Tuning a helical minibinder against a flavin reductase

The site on this flavin reductase from an Acidimicrobiia bacterium poses a mixed chemical problem. Its strands offer greasy side chains interspersed with serines, while neighbouring loops carry prolines, methionines and acidic groups. A binder has to cover the nonpolar surface without leaving the polar groups short of partners.

Target sequence: MTVVTSAHGGEASGMTVSAFSSVSMDPPLVLVCLTRGKPTTDLIEGSRRFVVNILAADQQTVSDQFAYLDAEERLFSVAYEQDDTGLPVLDGAVAHLVCRVQRTEEAGDHLIFIGEVESGDVSDGDPLLYYRGAYLG

Starting binder sequence: SNLTAIMLRVQALIIKENPNETTMQISIEMLKLGRRMIRKGTASKEEKRAYRELYRVFKKYFPGVPLNEILAADAAADDAN

This is the structural model for those sequences.
């Protein structure tokens, strides 16, 4: 389970995303699918930058917060750091990937962002697999 | 590079989360590329460690896939280039 974060124009937020995949190793590409018209989606379109935060097994609460809180409250609910361009990087994630949007595709009620990975980190640990209940569907 | 090792390690996390057919196929292609770098002597210590991690996780989650045969066939094709 991931949280995709971004920042633009002095604003920052994130949203919980399950639609994440690797695409290529050379160049290093990933994709994420986000609902159109959400605050985080608009931030990505404006900045053309995002972070994929791969949540750790103990971060179910973070996953819930970034799915159900109002967008402006989400980053106040967690510990995070900012990269040199102001992108939020969530504390405690098992991995993060700092990405630049290479291509944006419209796909019905979603946008597909193909991002080129510019930097990241991976720690030891297991990813968050399931949230029990209807949240992850 | 450092990004290559990161991508290999991230793929191991993706397998753990979602060990489906698509993840399996992407992982095979990444293992082919990683093995080619190792065989050519261009892989860093960090890239070798990341490759071995992905290999181990793949074998655990996809034990019915003939991974060694797939990688051997790819190595033969690469040598023909």
């Amino acid at each position: 389970m991931t949280v995709v974060t971004s920042a633009h124009g002095g604003e920052a937020s994130g949203m919980t995303v399950s639609a994440f995949s690797s695409v290529s190793m050379d160049p290093p590409l990933v994709l994420v699918c986000l609902t159109r018209g959400k605050p985080t989606t608009d931030l990505i379109e404006g900045s053309r930058r995002f972070v994929v935060n791969i949540l750790a097994a103990d971060q179910q609460t973070v996953s819930d917060q970034f799915a159900y809180l109002d967008a402006e409250e989400r980053l106040f609910s967690v510990a995070y750091e900012q990269d040199d361009t102001g992108l939020p990087v969530l504390d405690g994630a098992v991995a993060h990937l700092v990405c630049r949007v290479q291509r944006t595709e419209e796909a019905g009620d979603h946008l597909i962002f193909i991002g080129e990975v510019e930097s990241g980190d991976v720690s030891d640990g297991d990813p968050l697999l399931y949230y029990r209940g209807a949240y992850l569907g | 590079s450092n990004l290559t090792a990161i991508m290999l390690r991230v793929q191991a996390l993706i397998i753990k989360e979602n060990p489906n057919e698509t993840t399996m196929q992407i992982s095979i292609e990444m293992l082919k590329l990683g093995r080619r770098m190792i065989r050519k002597g261009t892989a860093s210590k960090e890239e070798k460690r990341a490759y071995r991690e992905l290999y181990r996780v793949f074998k655990k989650y996809f034990p019915g896939v003939p991974l060694n045969e797939i990688l051997a066939a790819d190595a033969a094709a690469d040598d023909a280039n």

The binder has 81 residues and meets the target mainly through helix 1, with help from helix 2. All structures and changes in binding described here are predictions, and none has been measured. Each design mutates the best binder so far, called the parent, and is compared with it.

The first design combines T4P in helix 1 with I26R in helix 2, and predicted binding is improved. Pro4 only grazes target Met25, as the threonine did. Arg26 stays in light contact with target Ser22, whereas the isoleucine also brushed Ser21. Meanwhile, binder Ser1 settles against target Ser119 and hydrogen-bonds to the Gly120 backbone. Proline may help set the start of the helix, but the mutated residues' own contacts do not explain the gain. Both mutations pass into the new parent.

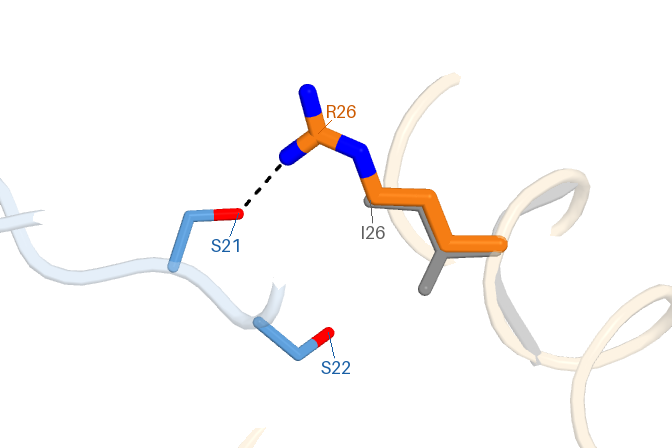
I26R near target Ser21 and Ser22, with the old side chain in gray, the new one in orange and target residues in blue. The close-ups each come from a single predicted structure, whose polar contacts are dashed; the text counts only contacts that most of the models share.

L3Y with M7Q, both in helix 1, brings a large predicted loss. Binder Leu3 and Met7 both lie against target Pro28 and Val117. Their replacements keep Pro28 and add backbone hydrogen bonds, Tyr3 to target Glu118 and Gln7 to target Ser24, but neither reaches Val117. Binder Ser1 also loses its contacts. The new polar bonds seem a poor exchange for covering a nonpolar patch.

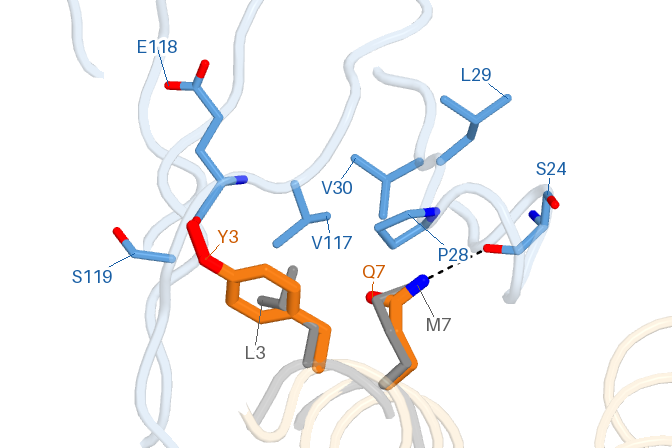
L3Y and M7Q among target Ser24, Pro28, Val117 and Glu118.

Next come R9I and Q11K in helix 1, and the design ranks worse. Arg9 forms a salt bridge with target Asp124 and a hydrogen bond to the Val122 backbone. Isoleucine still touches Val122 but can make neither polar interaction. Lys11 preserves the glutamine's hydrogen bond to target Ser22, so position 9 is the likelier source of the loss.

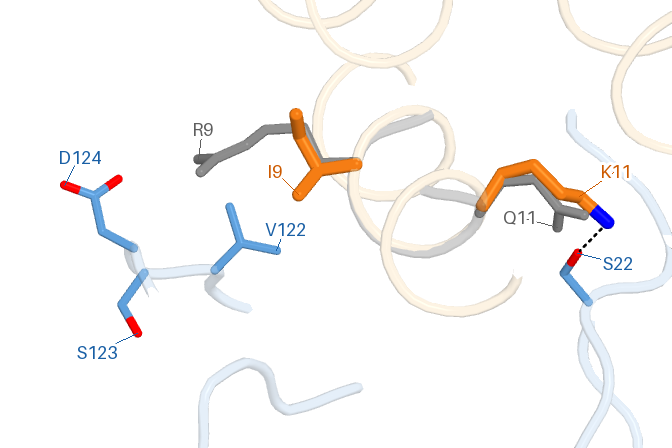
R9I and Q11K with target Ser22, Val122 and Asp124.

With L8V in helix 1 and L33Y in helix 2, predicted binding is essentially unchanged. Both leucines rest on target Met25, and both replacements continue to do so, with Tyr33 also reaching target Asp26. Small contacts come and go elsewhere, including the loss of those made by binder Ser1. This edge appears to accept side chains of different sizes, but the parent is kept.

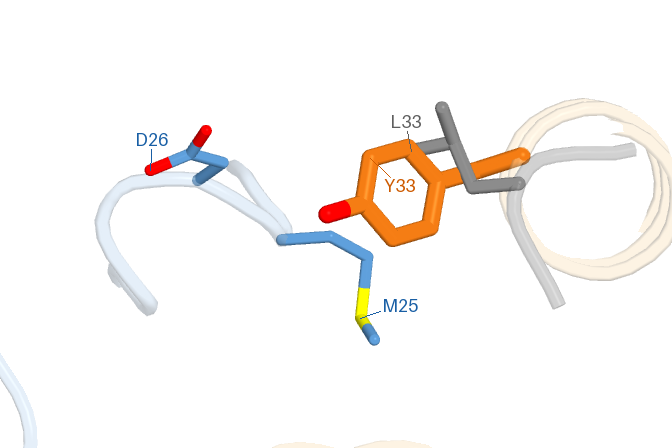
L33Y beside target Met25 and Asp26.

The helix 1 pair L8N and E17D is predicted to be very harmful. Asn8 has only a glancing contact with target Met25, which the leucine covered. Asp17 retains the glutamate's hydrogen bond to the backbone of target Met1 but, one carbon shorter, no longer meets Leu129. Each mutation gives up nonpolar contact, and either could contribute.

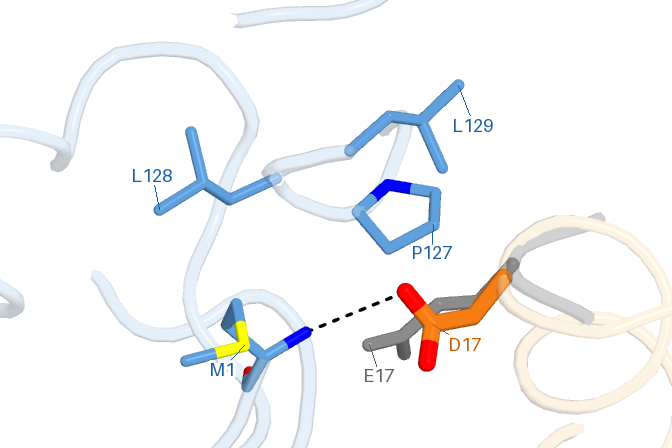
E17D near target Met1 and Leu129.

R26K and L33V, both in helix 2, are predicted to be harmless, though no improvement. Lys26 trades the arginine's faint contact with target Ser22 for a hydrogen bond to the Val23 backbone. Val33 still reaches target Met25, again suggesting some freedom of size at position 33. Neither mutation is carried forward.

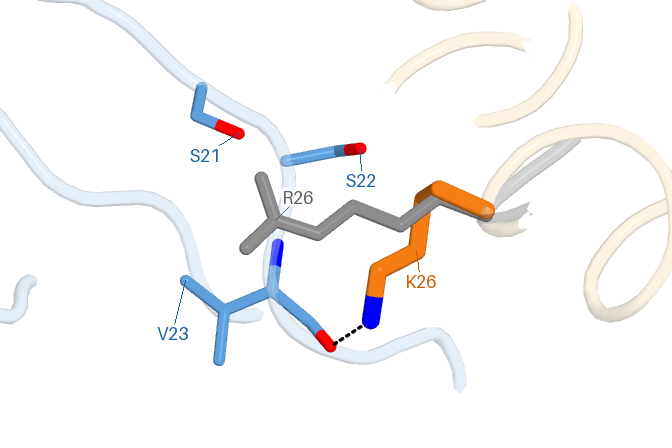
R26K alongside target Ser21, Ser22 and Val23.

A design with P4E and E17D in helix 1 is less likely to bind, by the model. Glu4 skims target Met25 much as the proline does, but binder Ser1 loses its hold on target Ser119 and Gly120. This time Asp17 keeps target Leu129 and gives up the bond to Met1. In both designs containing it, aspartate manages only part of what glutamate does, perhaps because it is too short.

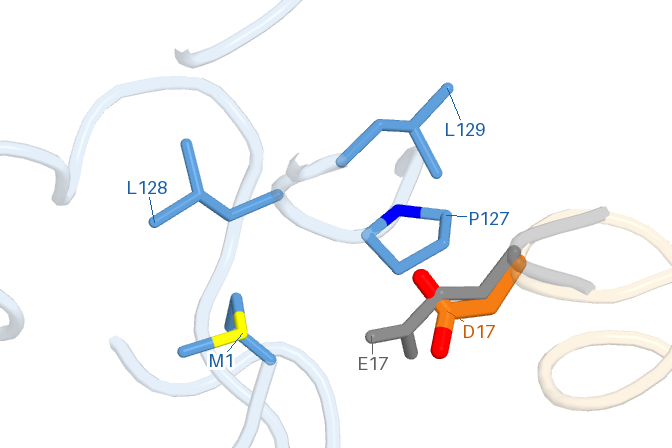
E17D with target Met1, Pro127 and Leu129.

Pairing L3H with K16D, near opposite ends of helix 1, sharply reduces predicted binding. Like tyrosine, His3 bonds to the backbone of target Glu118 and abandons Val117; it also leaves Ser119. Lys16 has a salt bridge with target Asp126 and lies along Pro127. Aspartate removes that bridge, hardly reaches Pro127 and brings a negative charge toward an acidic loop. Both changes are plausible causes.

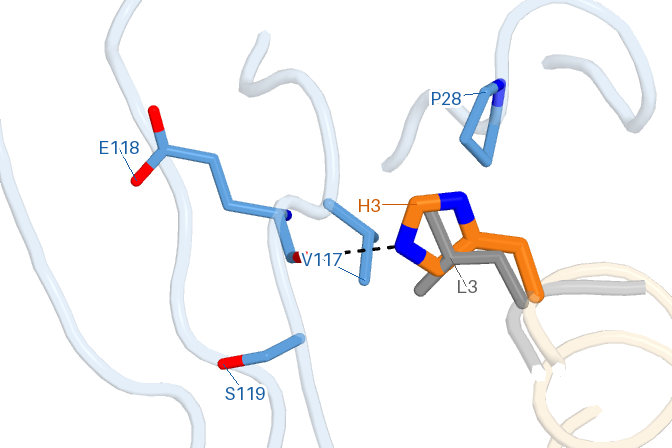
L3H against target Pro28, Val117, Glu118 and Ser119.

Y55M in helix 3 and A80N in helix 4 leave predicted binding about where it was. Neither position has a lasting contact with the target before or after mutation, which fits the neutral result. The parent stays.

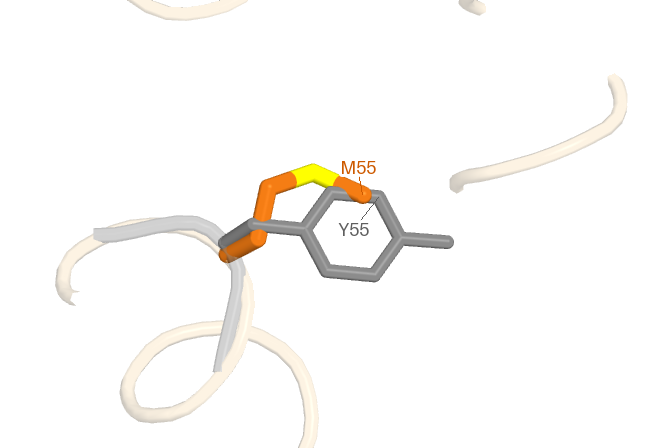
Y55M, with no target residue close enough to draw.

E17V in helix 1 together with M30F in helix 2 gives a predicted gain. Val17 forgoes the hydrogen bond to target Met1 and lies against both Pro127 and Leu129, a nonpolar pair that suits it. Where Met30 touched only target Met25, the phenylalanine ring spreads over Ser22, Ser24 and Met25. Binder Arg26 also engages target Ser22 and Val23, bonding to the Ser22 backbone. Broader surface coverage is a reasonable explanation, although the credit cannot be divided. This design becomes the parent.

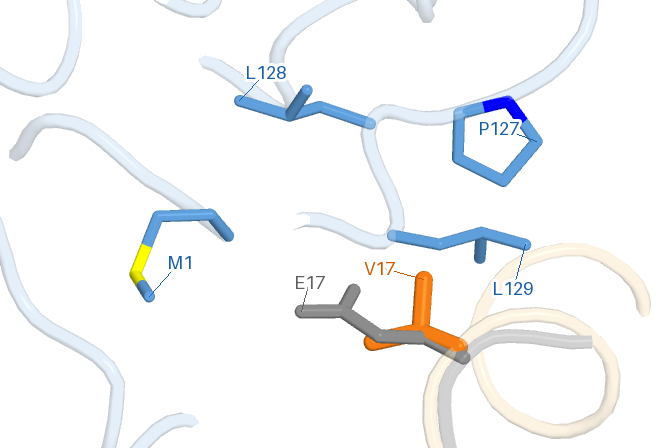
E17V near target Met1, Pro127 and Leu129.

Two arginines in helix 1, I6R and K16R, make the design rank far worse. Arg6 keeps the isoleucine's contact with target Gly120 and adds a bond to its backbone. Arg16 preserves the lysine's salt bridge with target Asp126 and its contact with Pro127. These contacts do not account for the drop. Elsewhere, binder Leu13 loses target Ile54 and binder Arg26 fits less closely against target Ser22, so the bulkier side chains may disturb how the binder sits.

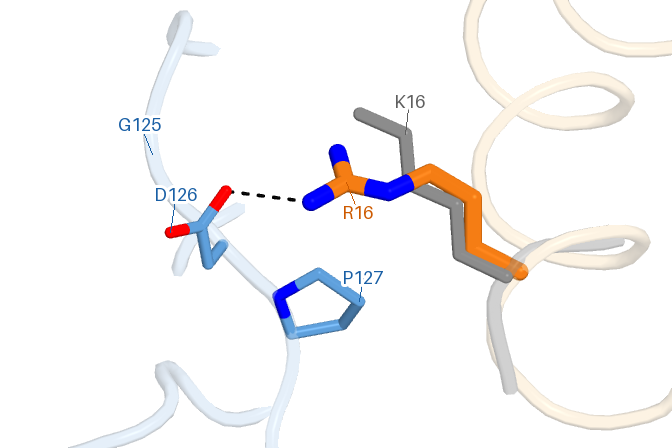
K16R beside target Gly125, Asp126 and Pro127.

Predicted binding is reduced by L3M and P4M at the start of helix 1. Met3 keeps the leucine's contacts with target Pro28, Val117 and Glu118 and adds Ser119. Met4 lies against target Met25 and Asp26, where proline made little contact. More contact thus comes with a poorer result. The cost may lie in replacing a branched residue and a rigid one with flexible chains, though that is conjecture.

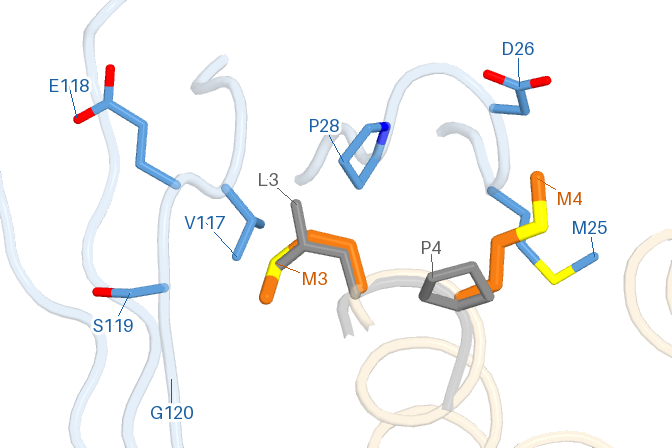
L3M and P4M with target Met25, Asp26, Pro28 and Val117.

The design carrying L13F in helix 1 and R26K in helix 2 ranks worse. Leu13 fits among target Ile54, Val94 and Pro127. The larger phenylalanine gains Ala95 and Val122 but loses Ile54. Lys26 bonds to the backbone of target Val23 and gives up the arginine's hold on Ser22. R26K was tolerated earlier, which casts suspicion on Phe13, but arginine does more in this parent and its removal may now matter too.

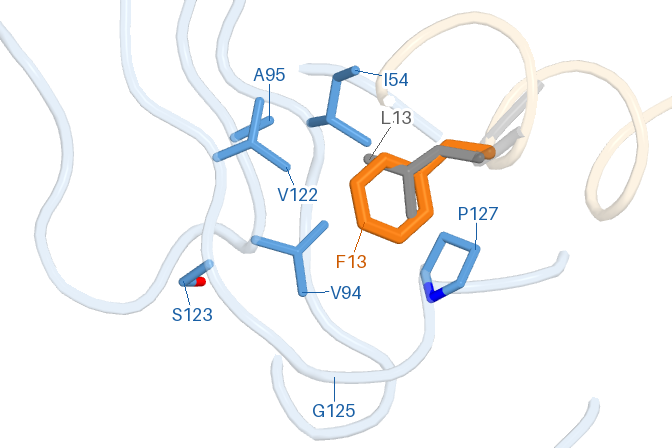
L13F among target Ile54, Val94, Ala95, Val122 and Pro127.

L13M and F30Y, in helices 1 and 2, produce a steep predicted loss. Met13 keeps target Ile54 and Val94 and extends to Ala95 and Val122, but leaves Pro127. Tyr30 hydrogen-bonds to the backbone of target Ser24 and stays on Met25, while losing the phenylalanine's contact with Ser22. Binder Leu3 also slips off target Pro28. Both mutations look conservative, yet each shifts the fit, and their effects cannot be separated.

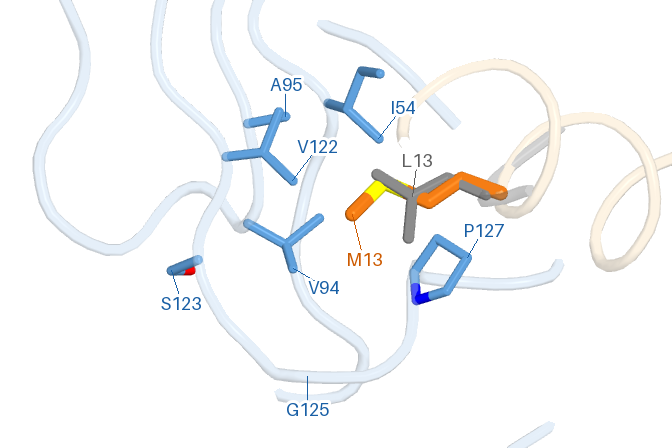
L13M with target Ile54, Val94, Ala95, Val122 and Pro127.

Combining R9Y and L13V in helix 1 makes binding less likely, by the model. Tyr9, like isoleucine before it, keeps contact with target Val122 but lacks the arginine's backbone bond and its salt bridge to Asp124. The shorter Val13 retains target Val94 and Pro127 but falls short of Ile54. The bridge from binder Lys16 to target Asp126 also disappears, so the acidic loop probably suffers from losing its charged partners.

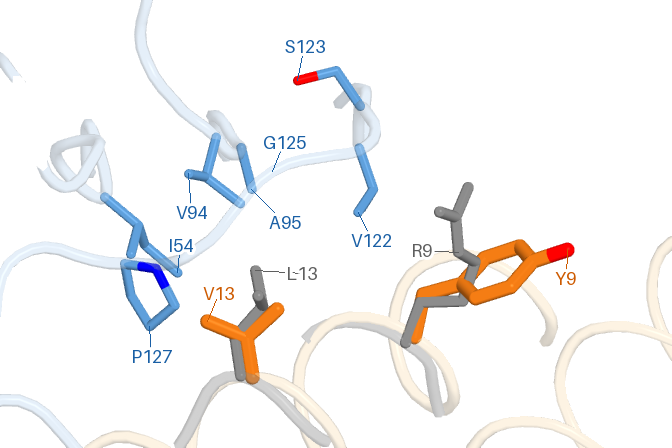
R9Y and L13V near target Ile54, Val94, Val122 and Pro127.

I6S with K16V, again in helix 1, is predicted to be harmful. Ser6 only brushes target Gly120 and Val122, whereas isoleucine sits firmly on the glycine. Val16 retains target Pro127 but has no charge to offer Asp126. Lost coverage and a lost salt bridge could both contribute.

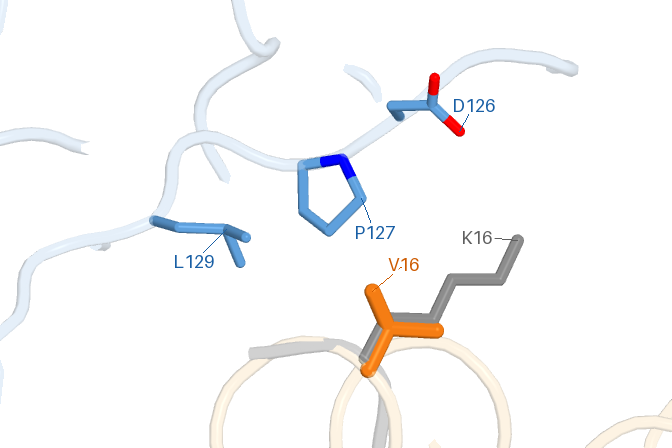
K16V beside target Asp126, Pro127 and Leu129.

M7Y in helix 1 and L33I in helix 2 lower predicted binding. Tyr7 touches target Ser22, Ser24, Met25, Pro28 and Val30 and bonds to the backbones of Val23, Ser24 and Leu29. However, it leaves Val117, which the methionine covered, and binder Leu3 loses target Pro28. Ile33 stays on target Met25 as leucine did. Since position 33 has tolerated other changes, Tyr7 is the likelier cause despite its extensive contacts.

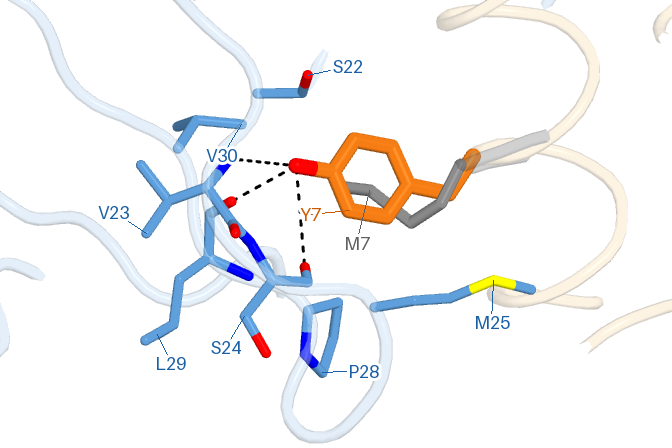
M7Y among target Ser22, Val23, Ser24, Met25, Pro28, Leu29 and Val30.

The best design overall carries T4P, E17V, I26R and M30F. It ranks better than the starting binder, and its interface is predicted with confidence.

Final binder sequence: SNLPAIMLRVQALIIKVNPNETTMQRSIEFLKLGRRMIRKGTASKEEKRAYRELYRVFKKYFPGVPLNEILAADAAADDAN

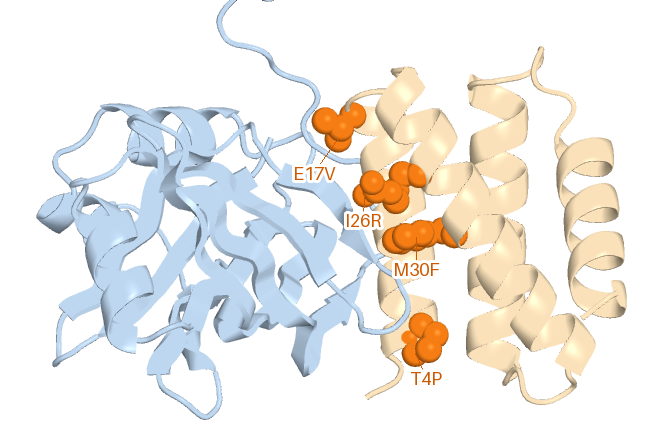
The final complex, with the target in pale blue, the binder in pale orange and side chains that differ from the start as orange spheres.

The predictions favor a closely fitted nonpolar face on helix 1. Binder Leu3 and Met7 cover target Pro28 and Val117, Ile6 covers target Gly120, and Leu13 sits among target Ile54, Val94 and Pro127. Binder Val10 and Ile14 meet target Phe20, though neither was varied. At the ends, the best design has Pro4, and Val17 against target Pro127 and Leu129.

Along the acidic loop, the model prefers binder Arg9 opposite target Asp124 and binder Lys16 opposite target Asp126. Around target Ser22, it favors binder Phe30 and Arg26 from helix 2, with Gln11 supplying a hydrogen bond. Binder positions 8 and 33 appear to allow some variation in size, provided they still cover target Met25.

The predictions argue against removing the positive charges at binder positions 9 and 16, placing aspartate at 17, replacing Leu13, or trading coverage of target Val117 for backbone hydrogen bonds. Because mutations came in pairs, these preferences remain inferences, but extra contacts alone repeatedly fail to improve predicted binding.